Side-chain requirements for a minibinder against the KstR2 C-terminal domain

The target, an HTH-type transcriptional repressor KstR2 C-terminal domain-containing protein from the candidate phyla of Bacteria, has the sequence: MSLGATYQAKRAEVAGRFAALIQGCLDEAVAEGSIAALDTRVATLAWLGAVNEVVIQWLHGGIDDLRGTIPALTRLLLRSIGA

The starting design, an 87-residue minibinder, has the sequence: MKKISKKAELAVELALLGGLLTALFKKYEKSGVKDEDKEEFEEQAKKIYKAFKKKVKDIADEDDLELIEEIIKSWIDLVKLIIEEKQ

This is the structural model for those sequences.
Amino acid sequence: MSLGATYQAKRAEVAGRFAALIQGCLDEAVAEGSIAALDTRVATLAWLGAVNEVVIQWLHGGIDDLRGTIPALTRLLLRSIGA
Amino acid sequence: MKKISKKAELAVELALLGGLLTALFKKYEKSGVKDEDKEEFEEQAKKIYKAFKKKVKDIADEDDLELIEEIIKSWIDLVKLIIEEKQ
Repeated sequence: MSLGATYQAKRAEVAGRFAALIQGCLDEAVAEGSIAALDTRVATLAWLGAVNEVVIQWLHGGIDDLRGTIPALTRLLLRSIGA
Repeated sequence: MKKISKKAELAVELALLGGLLTALFKKYEKSGVKDEDKEEFEEQAKKIYKAFKKKVKDIADEDDLELIEEIIKSWIDLVKLIIEEKQ
């Protein structure tokens, strides 16, 4: 097995563990009644996609002020789960 | 006074952390990865993680922080190996 294939498998594993942490936190919030039930897998994927796109746009000059953008992004994510 | 779930807040901060670290790696991947980028990447990644820890110190328990740190260290090491491979 080439190093590239091994790295891609490990990359997928690490990314999966990170996504599972996020989803686990959302699942606990649902279980404790802090937020209403929702599809936490879809929410996790949507959140990661939204954050990734905003930061990539900042890197390519599409967004001038990432620091000023983070509070708005945080509010959007929280509102998307009813928080 | 608004009551926000600590777990929901932690989840948001984790998503932000993941996005910032991924974007940092994409920056190097797009410009071409070089040996000298390994230390710069590690330095910037640690800076992002330190800011994250400061933001979540009052909402994450020790078990959460230990697991998050382990994953972030593994991610940093993996990216450094990818940079090494692409030379």

The site is almost entirely helical. Helix 1 of the binder lies across a hydrophobic surface that includes target F18, I22, W47, V55 and L78, while helix 3 runs along the target's N-terminal stretch from Y7 to L21. All structures and outcomes described here are computational predictions for this interface, and none is measured. Mutations always refer to the binder, and each variant is compared with the baseline, the best design so far.

The first variant is V12S+L14I+K27N. V12 sits among target W47, T74, L77 and L78, L14 rests against target F18, L21 and I22, and K27 grazes target L59. The predicted interaction keeps about the strength of the baseline, which stays unchanged. S12 retains only target W47, while I14 and N27 keep their predecessors' partners. Binder S5 gains a hydrogen bond to target S34, which may offset the lost packing.

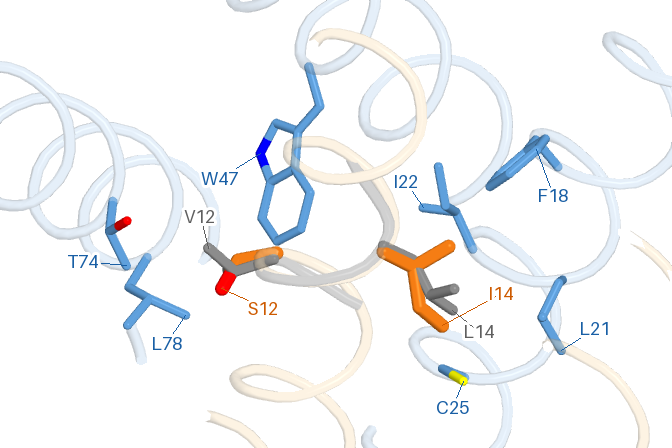
L14I and V12S near target F18, L21, I22 and W47, with old side chains in gray, new ones in orange and target residues in blue. Each close-up shows one of several predicted models, with close polar atoms joined by dashes; some don't hold up in repeat predictions, and the text doesn't count them.

L14F+G19D+L81N alters the same leucine, a glycine that skims target V51 and V55, and a helix 3 leucine with no steady contact. Predicted binding is reduced. F14 shifts to target L21 and C25, leaving F18 and I22, and N81 brushes target K10. D19 presses a carboxylate against the two valines, where shedding water probably costs more than the contact returns.

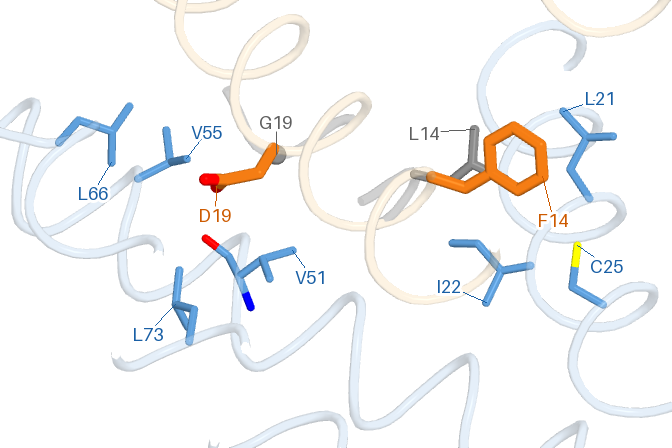
L14F and G19D with target L21, I22, C25, V51 and V55.

L14I+I71A pairs the isoleucine at 14 with truncation of I71, which lies against target R17 and L21 from helix 3. The pair is predicted to help binding and becomes the baseline. I14 contacts target L21 and I22, A71 contacts target R17 and F18, and binder S74 gains a hydrogen bond to target K10. A smaller residue at 71 may let helix 3 settle closer, although neither mutation is tested alone.

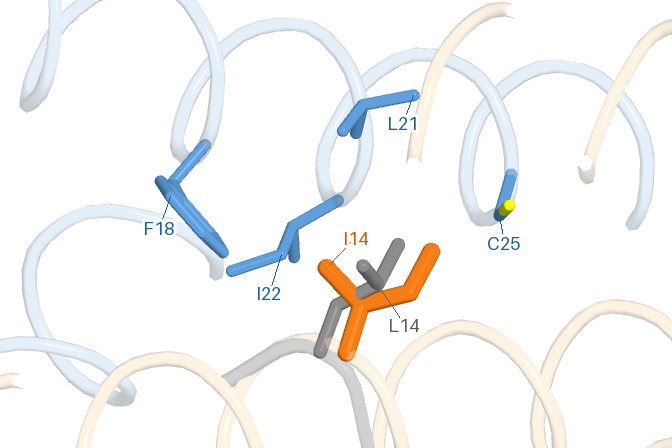
L14I beside target F18, L21, I22 and C25.

In G18N+K30E+I82L, the original G18 just reaches target F18, K30 is marginally in contact with target L59 and H60, and I82 leans on target Y7. The calculation indicates a gain in affinity, and all three are carried forward. N18 lies against target F18, which binder I14 and W75 now also touch. E30 forms a hydrogen bond with target H60, and L82 reaches target L3 as well as Y7. Fuller packing and the new polar contact could both contribute.

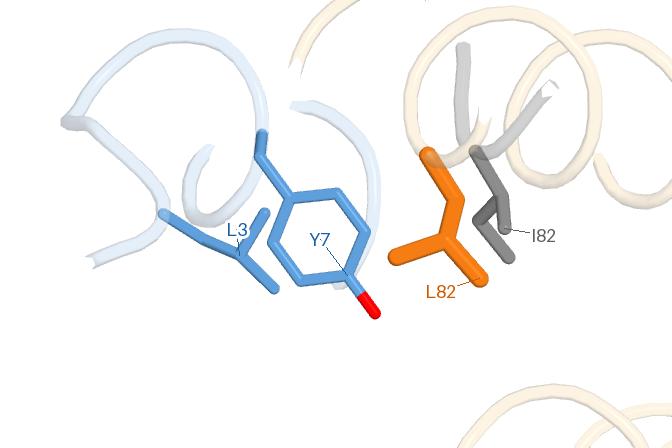
I82L with target L3 and Y7.

I14V+A71R+W75I changes the residues around target F18. Besides that ring, I14 touches target L21 and I22, A71 touches target R17, and W75 touches target V14. Predicted affinity is far lower than the baseline's. V14 in the binder loses target L21, while I75 keeps the tryptophan's partners. R71 donates a hydrogen bond to the backbone of target R17 but brings like charges together. This repulsion is a plausible cause, along with the loss of salt bridges from binder E70 to target R17 and binder D77 to target K10.

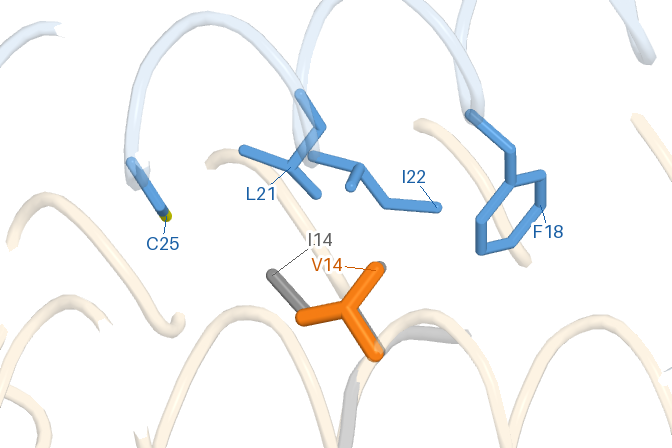
I14V beside target F18, L21, I22 and C25.

I14Y+K26D+I72V again replaces I14, together with K26, whose charge lies near that of target R11, and I72, which grazes target F18. The model makes this a poorer binder than the baseline. D26 turns the repulsion into a salt bridge, and V72 remains peripheral. Y14, however, trades target F18 for C25, much as phenylalanine did, suggesting that an aromatic ring fits poorly here.

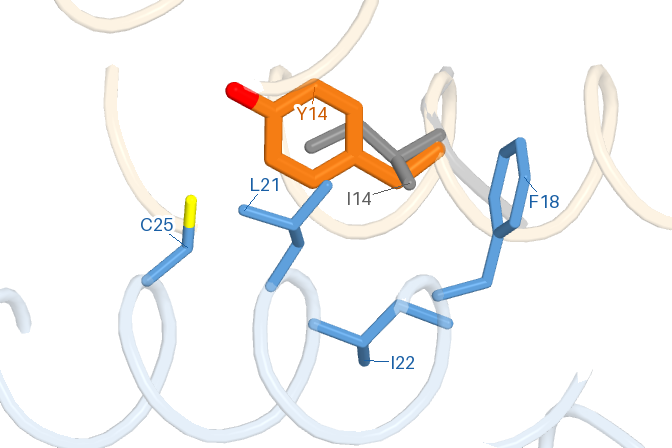
I14Y with target F18, L21, I22 and C25.

A11R+K26H+A71D replaces the same lysine and two alanines, A11 against target L26 and W47 and A71 against target R17 and F18. The predicted interaction loses a great deal of strength. The binder cannot be placed reliably, so no new contacts can be described. Forcing charged side chains into two closely packed alanine sites is a likely explanation.

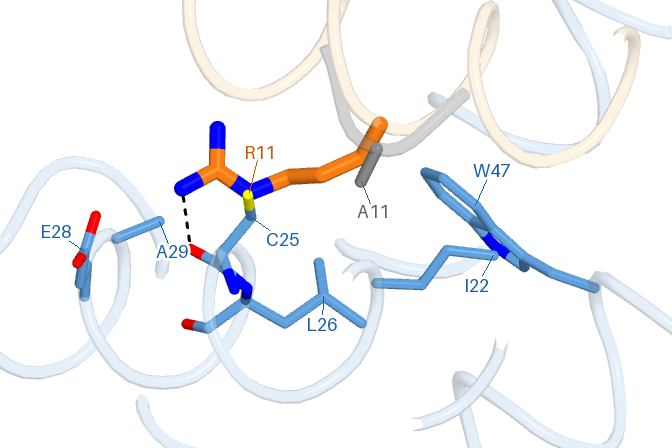
A11R near target I22, L26 and W47.

In T22N+A23G+S74L, the original T22 skims target N52, A23 rests on target V55, and S74 lies loosely near target K10, E13, V14 and R17. Computed binding is essentially unchanged, and the baseline stands. N22 remains only in light contact and G23 draws away from target V55. L74 lies against target E13 and R17, but binder D77 loses its salt bridge, so gains and losses may cancel.

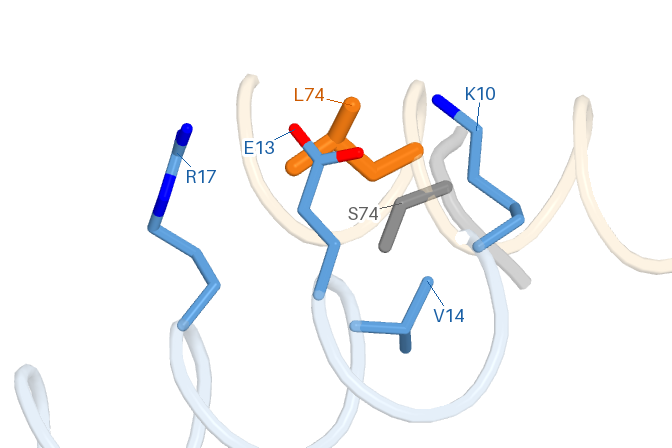
S74L with target K10, E13, V14 and R17.

V12L+T22N+K26I revisits the valine among target W47, T74, L77 and L78, the threonine near target N52 and the lysine near target R11. The combination is predicted to help binding and becomes the baseline. L12 keeps the same partners and may fill their pocket more completely. I26 removes the repulsion and meets target L59, as binder K27 now does. N22 forms a hydrogen bond with target N52, which it did not do in the preceding variant, so that bond seems to depend on its surroundings.

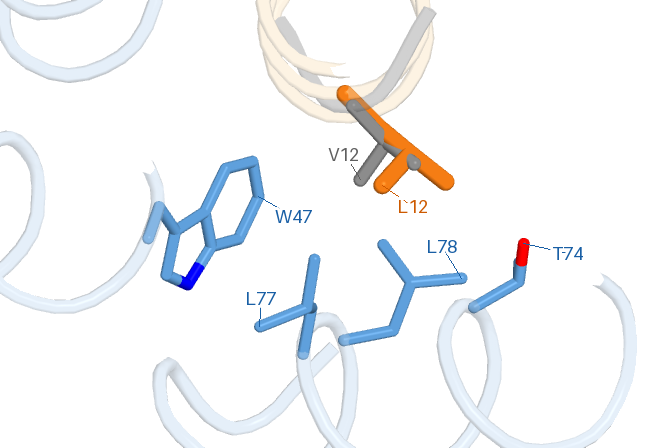
V12L among target W47, T74, L77 and L78.

E70D+D77W alters two acidic residues of helix 3, whose salt bridges join E70 to target R17 and D77 to target K10. The result is a predicted loss in affinity. The shorter D70 hardly reaches the arginine, and W77 lies along the lysine without pairing with its charge. Losing both salt bridges is the simplest explanation.

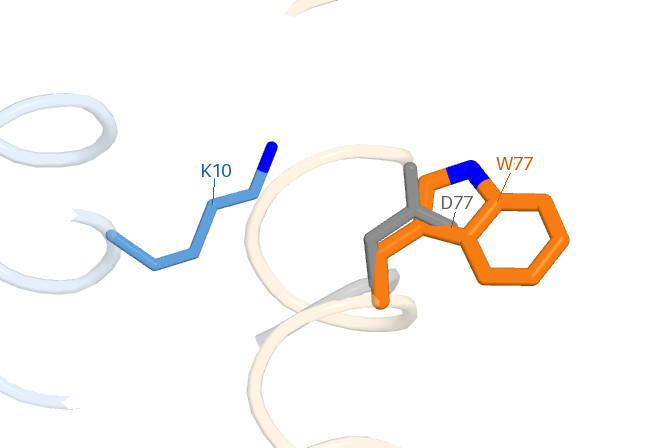
D77W beside target K10.

I4V+L10F+A23L changes I4, a loop residue against target L78, L10 against target C25, and A23 against target V55. Modelled affinity is lower than the baseline's. V4 and F10 keep those partners, L23 extends to target W58 and L59, and binder S5 loses its hydrogen bond to target E32. The larger side chains may displace helix 1, but the contacts do not settle the cause.

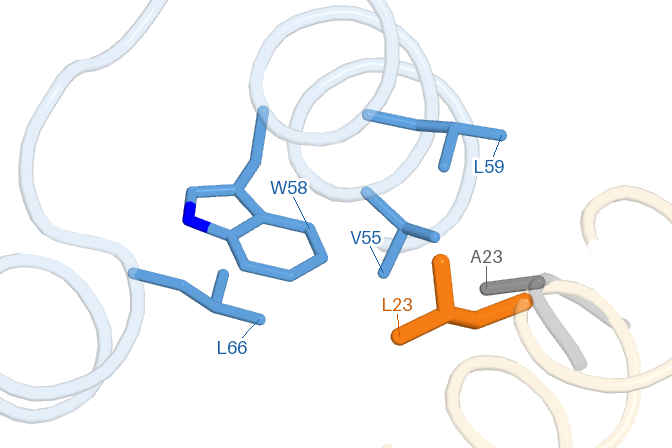
A23L with target V55, W58, L59 and L66.

In L20M+L81P, the original L20 grazes target L66, and L81 now lies against target Y7 and K10. The variant is predicted to be a much poorer binder. M20 makes firmer contact with target L66, but P81 has no steady partner. Proline lacks the amide hydrogen that a helix needs and probably distorts helix 3, consistent with the loss of the bridge from binder E70 to target R17.

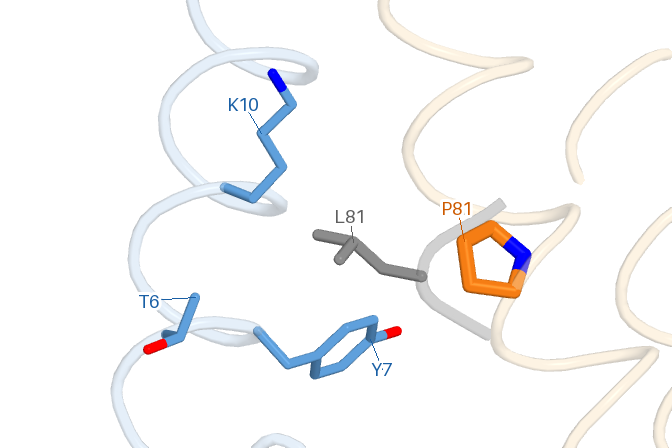
L81P near target T6, Y7 and K10.

G19V+L67K replaces the glycine that skims target V51, N52 and V55 and a leucine resting on target L21. The computed interaction loses strength. V19 meets target V51, V55 and L66, but binder A11, L16 and N18 lose their contacts with target I22, V51 and L48, respectively. As with aspartate, a side chain at 19 may crowd the interface. K67 keeps its partner but brings a charge to a hydrophobic contact.

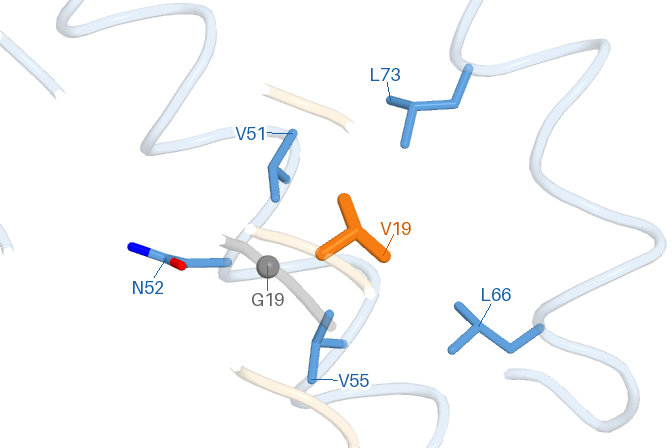
G19V with target V51, N52, V55 and L66.

In A15L+L21K+L82I, the binder's A15 lies lightly against target I22, W47 and V51, its L21 grazes target F18, and its L82 rests on target Y7. Predicted binding is reduced. L15 engages its neighbours more fully and adds target L48 and L77, K21 meets target V14 and F18, and I82 keeps the tyrosine. Yet binder A11, L16 and N18 lose the same contacts as with G19V+L67K, suggesting that bulk on this face shifts helix 1.

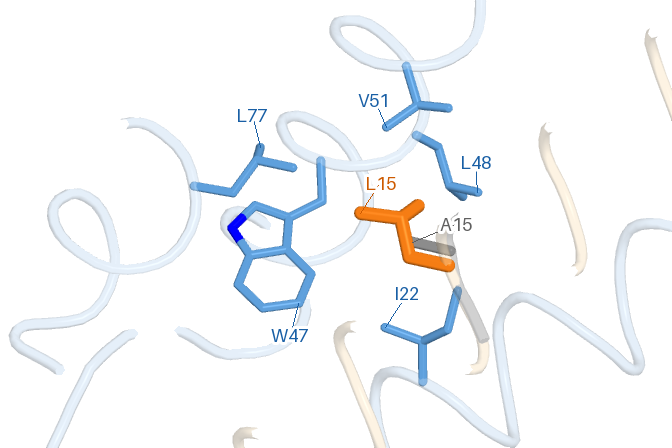
A15L among target I22, W47, L48, V51 and L77.

L12S+I68A shortens L12, in the pocket of target W47, T74, L77 and L78, and I68, which rests on target L21. The pair is predicted to hurt binding. S12 retains only the tryptophan, and A68 scarcely reaches the leucine. Lost hydrophobic packing is the likely reason, although serine was tolerated in place of valine in V12S+L14I+K27N, so position 12 cannot take all the blame.

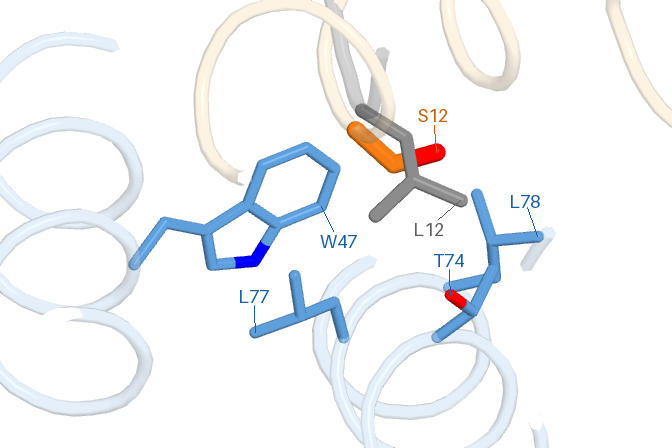
L12S with target W47, T74, L77 and L78.

K7Y+A11M changes K7, which lies against target E28 and A29 and forms a salt bridge with the glutamate, and A11, now against target I22 and L26. The model indicates a loss in affinity. Y7 of the binder spreads to target C25 and E32 but gives up the bridge, and M11 adds target C25 and W47. Binder L12 meanwhile loses target L77 and L78, as though the added bulk lifts it from its pocket.

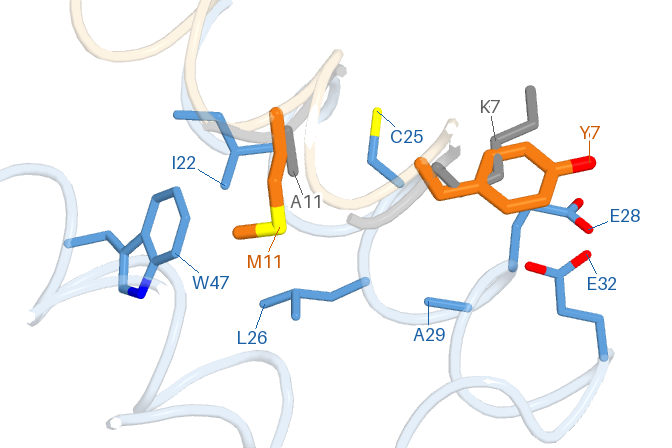
K7Y and A11M near target I22, C25, L26, E28 and W47.

L12V+L17V+L81Q replaces three leucines, L12 in the pocket beside target W47, L17 against target F18, and L81 against target Y7 and K10. Predicted affinity is lower than the baseline's. V12 keeps all its partners, but V17 only grazes target F18, and Q81 leaves the tyrosine and just brushes the lysine. Thinner hydrophobic coverage probably explains the decline.

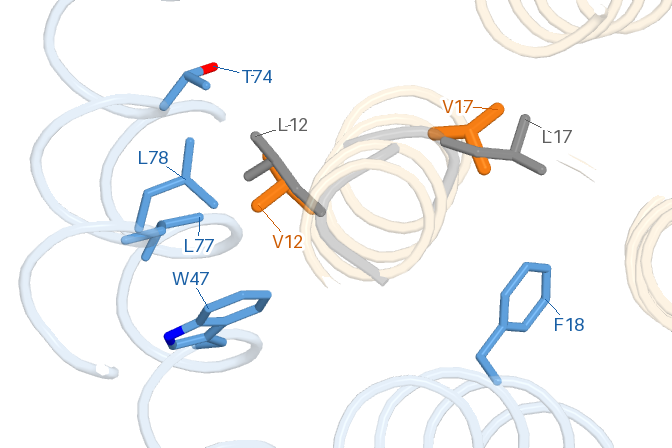
L12V and L17V with target F18, W47, T74, L77 and L78.

In K7R+A8F+L16N, the original K7 pairs with target E28, A8 lies loosely among target L26, A29, W47, L78 and I81, and L16 rests on target V51. The variant is expected to bind far more weakly than the baseline. R7 preserves the salt bridge, F8 pushes out to target I35 and A83, and N16 exchanges target V51 for I70 and a hydrogen bond with target T74. Crowding by the ring and a polar amide in hydrophobic surroundings are both plausible causes.

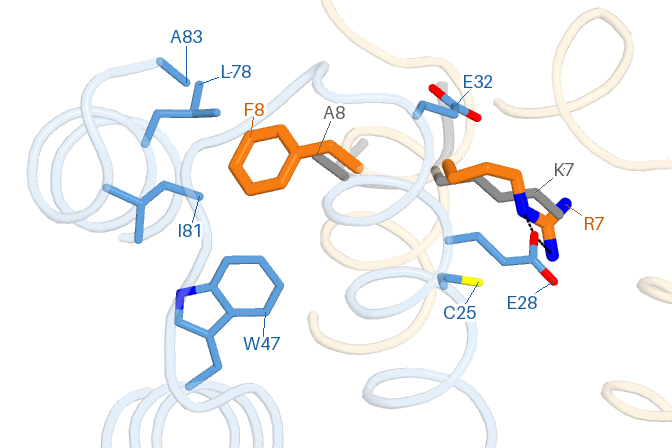
A8F and K7R near target E28, E32, W47, L78 and I81.

The best design overall carries V12L+L14I+G18N+T22N+K26I+K30E+I71A+I82L. It has a confidently modelled interface and is predicted to bind far better than the starting design. Its sequence is: MKKISKKAELALEIALLNGLLNALFIKYEESGVKDEDKEEFEEQAKKIYKAFKKKVKDIADEDDLELIEEAIKSWIDLVKLLIEEKQ

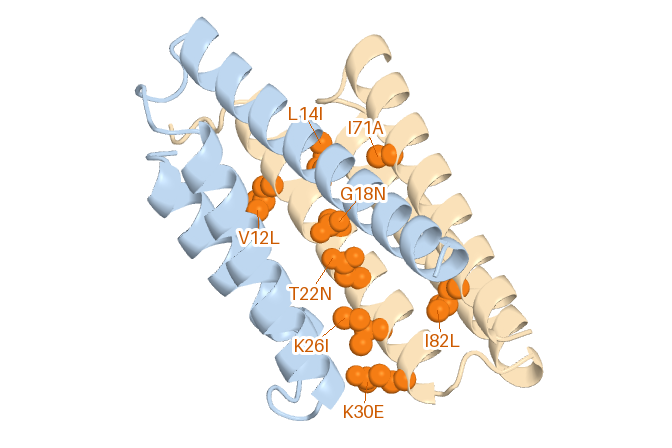
The final complex, with the target in pale blue, the binder in pale orange and side chains that differ from the start as orange spheres.

Because the mutations come in groups, the preferences at individual positions remain inferences. On helix 1, the predictions favor aliphatic side chains at the hydrophobic contacts: leucine at 12 beside target W47, isoleucine at 14 against target F18, L21 and I22, leucines at 16 and 17, and isoleucine at 26 against target L59. Positions 8, 11, 15, 19 and 23 appear to need alanine or glycine. On helix 3, they favor alanine at 71 and hydrophobic residues at 67, 68, 75, 78, 81 and 82, covering the target from L21 back to Y7.

Around this core, the favored design forms salt bridges from binder K7, E70 and D77 to target E28, R17 and K10, respectively, and hydrogen bonds from binder N22 and E30 to target N52 and H60, with binder N18 against target F18 and L48. The predictions disfavor aromatic rings at 14, charges at 11, 19 and 71, proline in helix 3, and added bulk at the small positions of helix 1, even where it creates new contacts.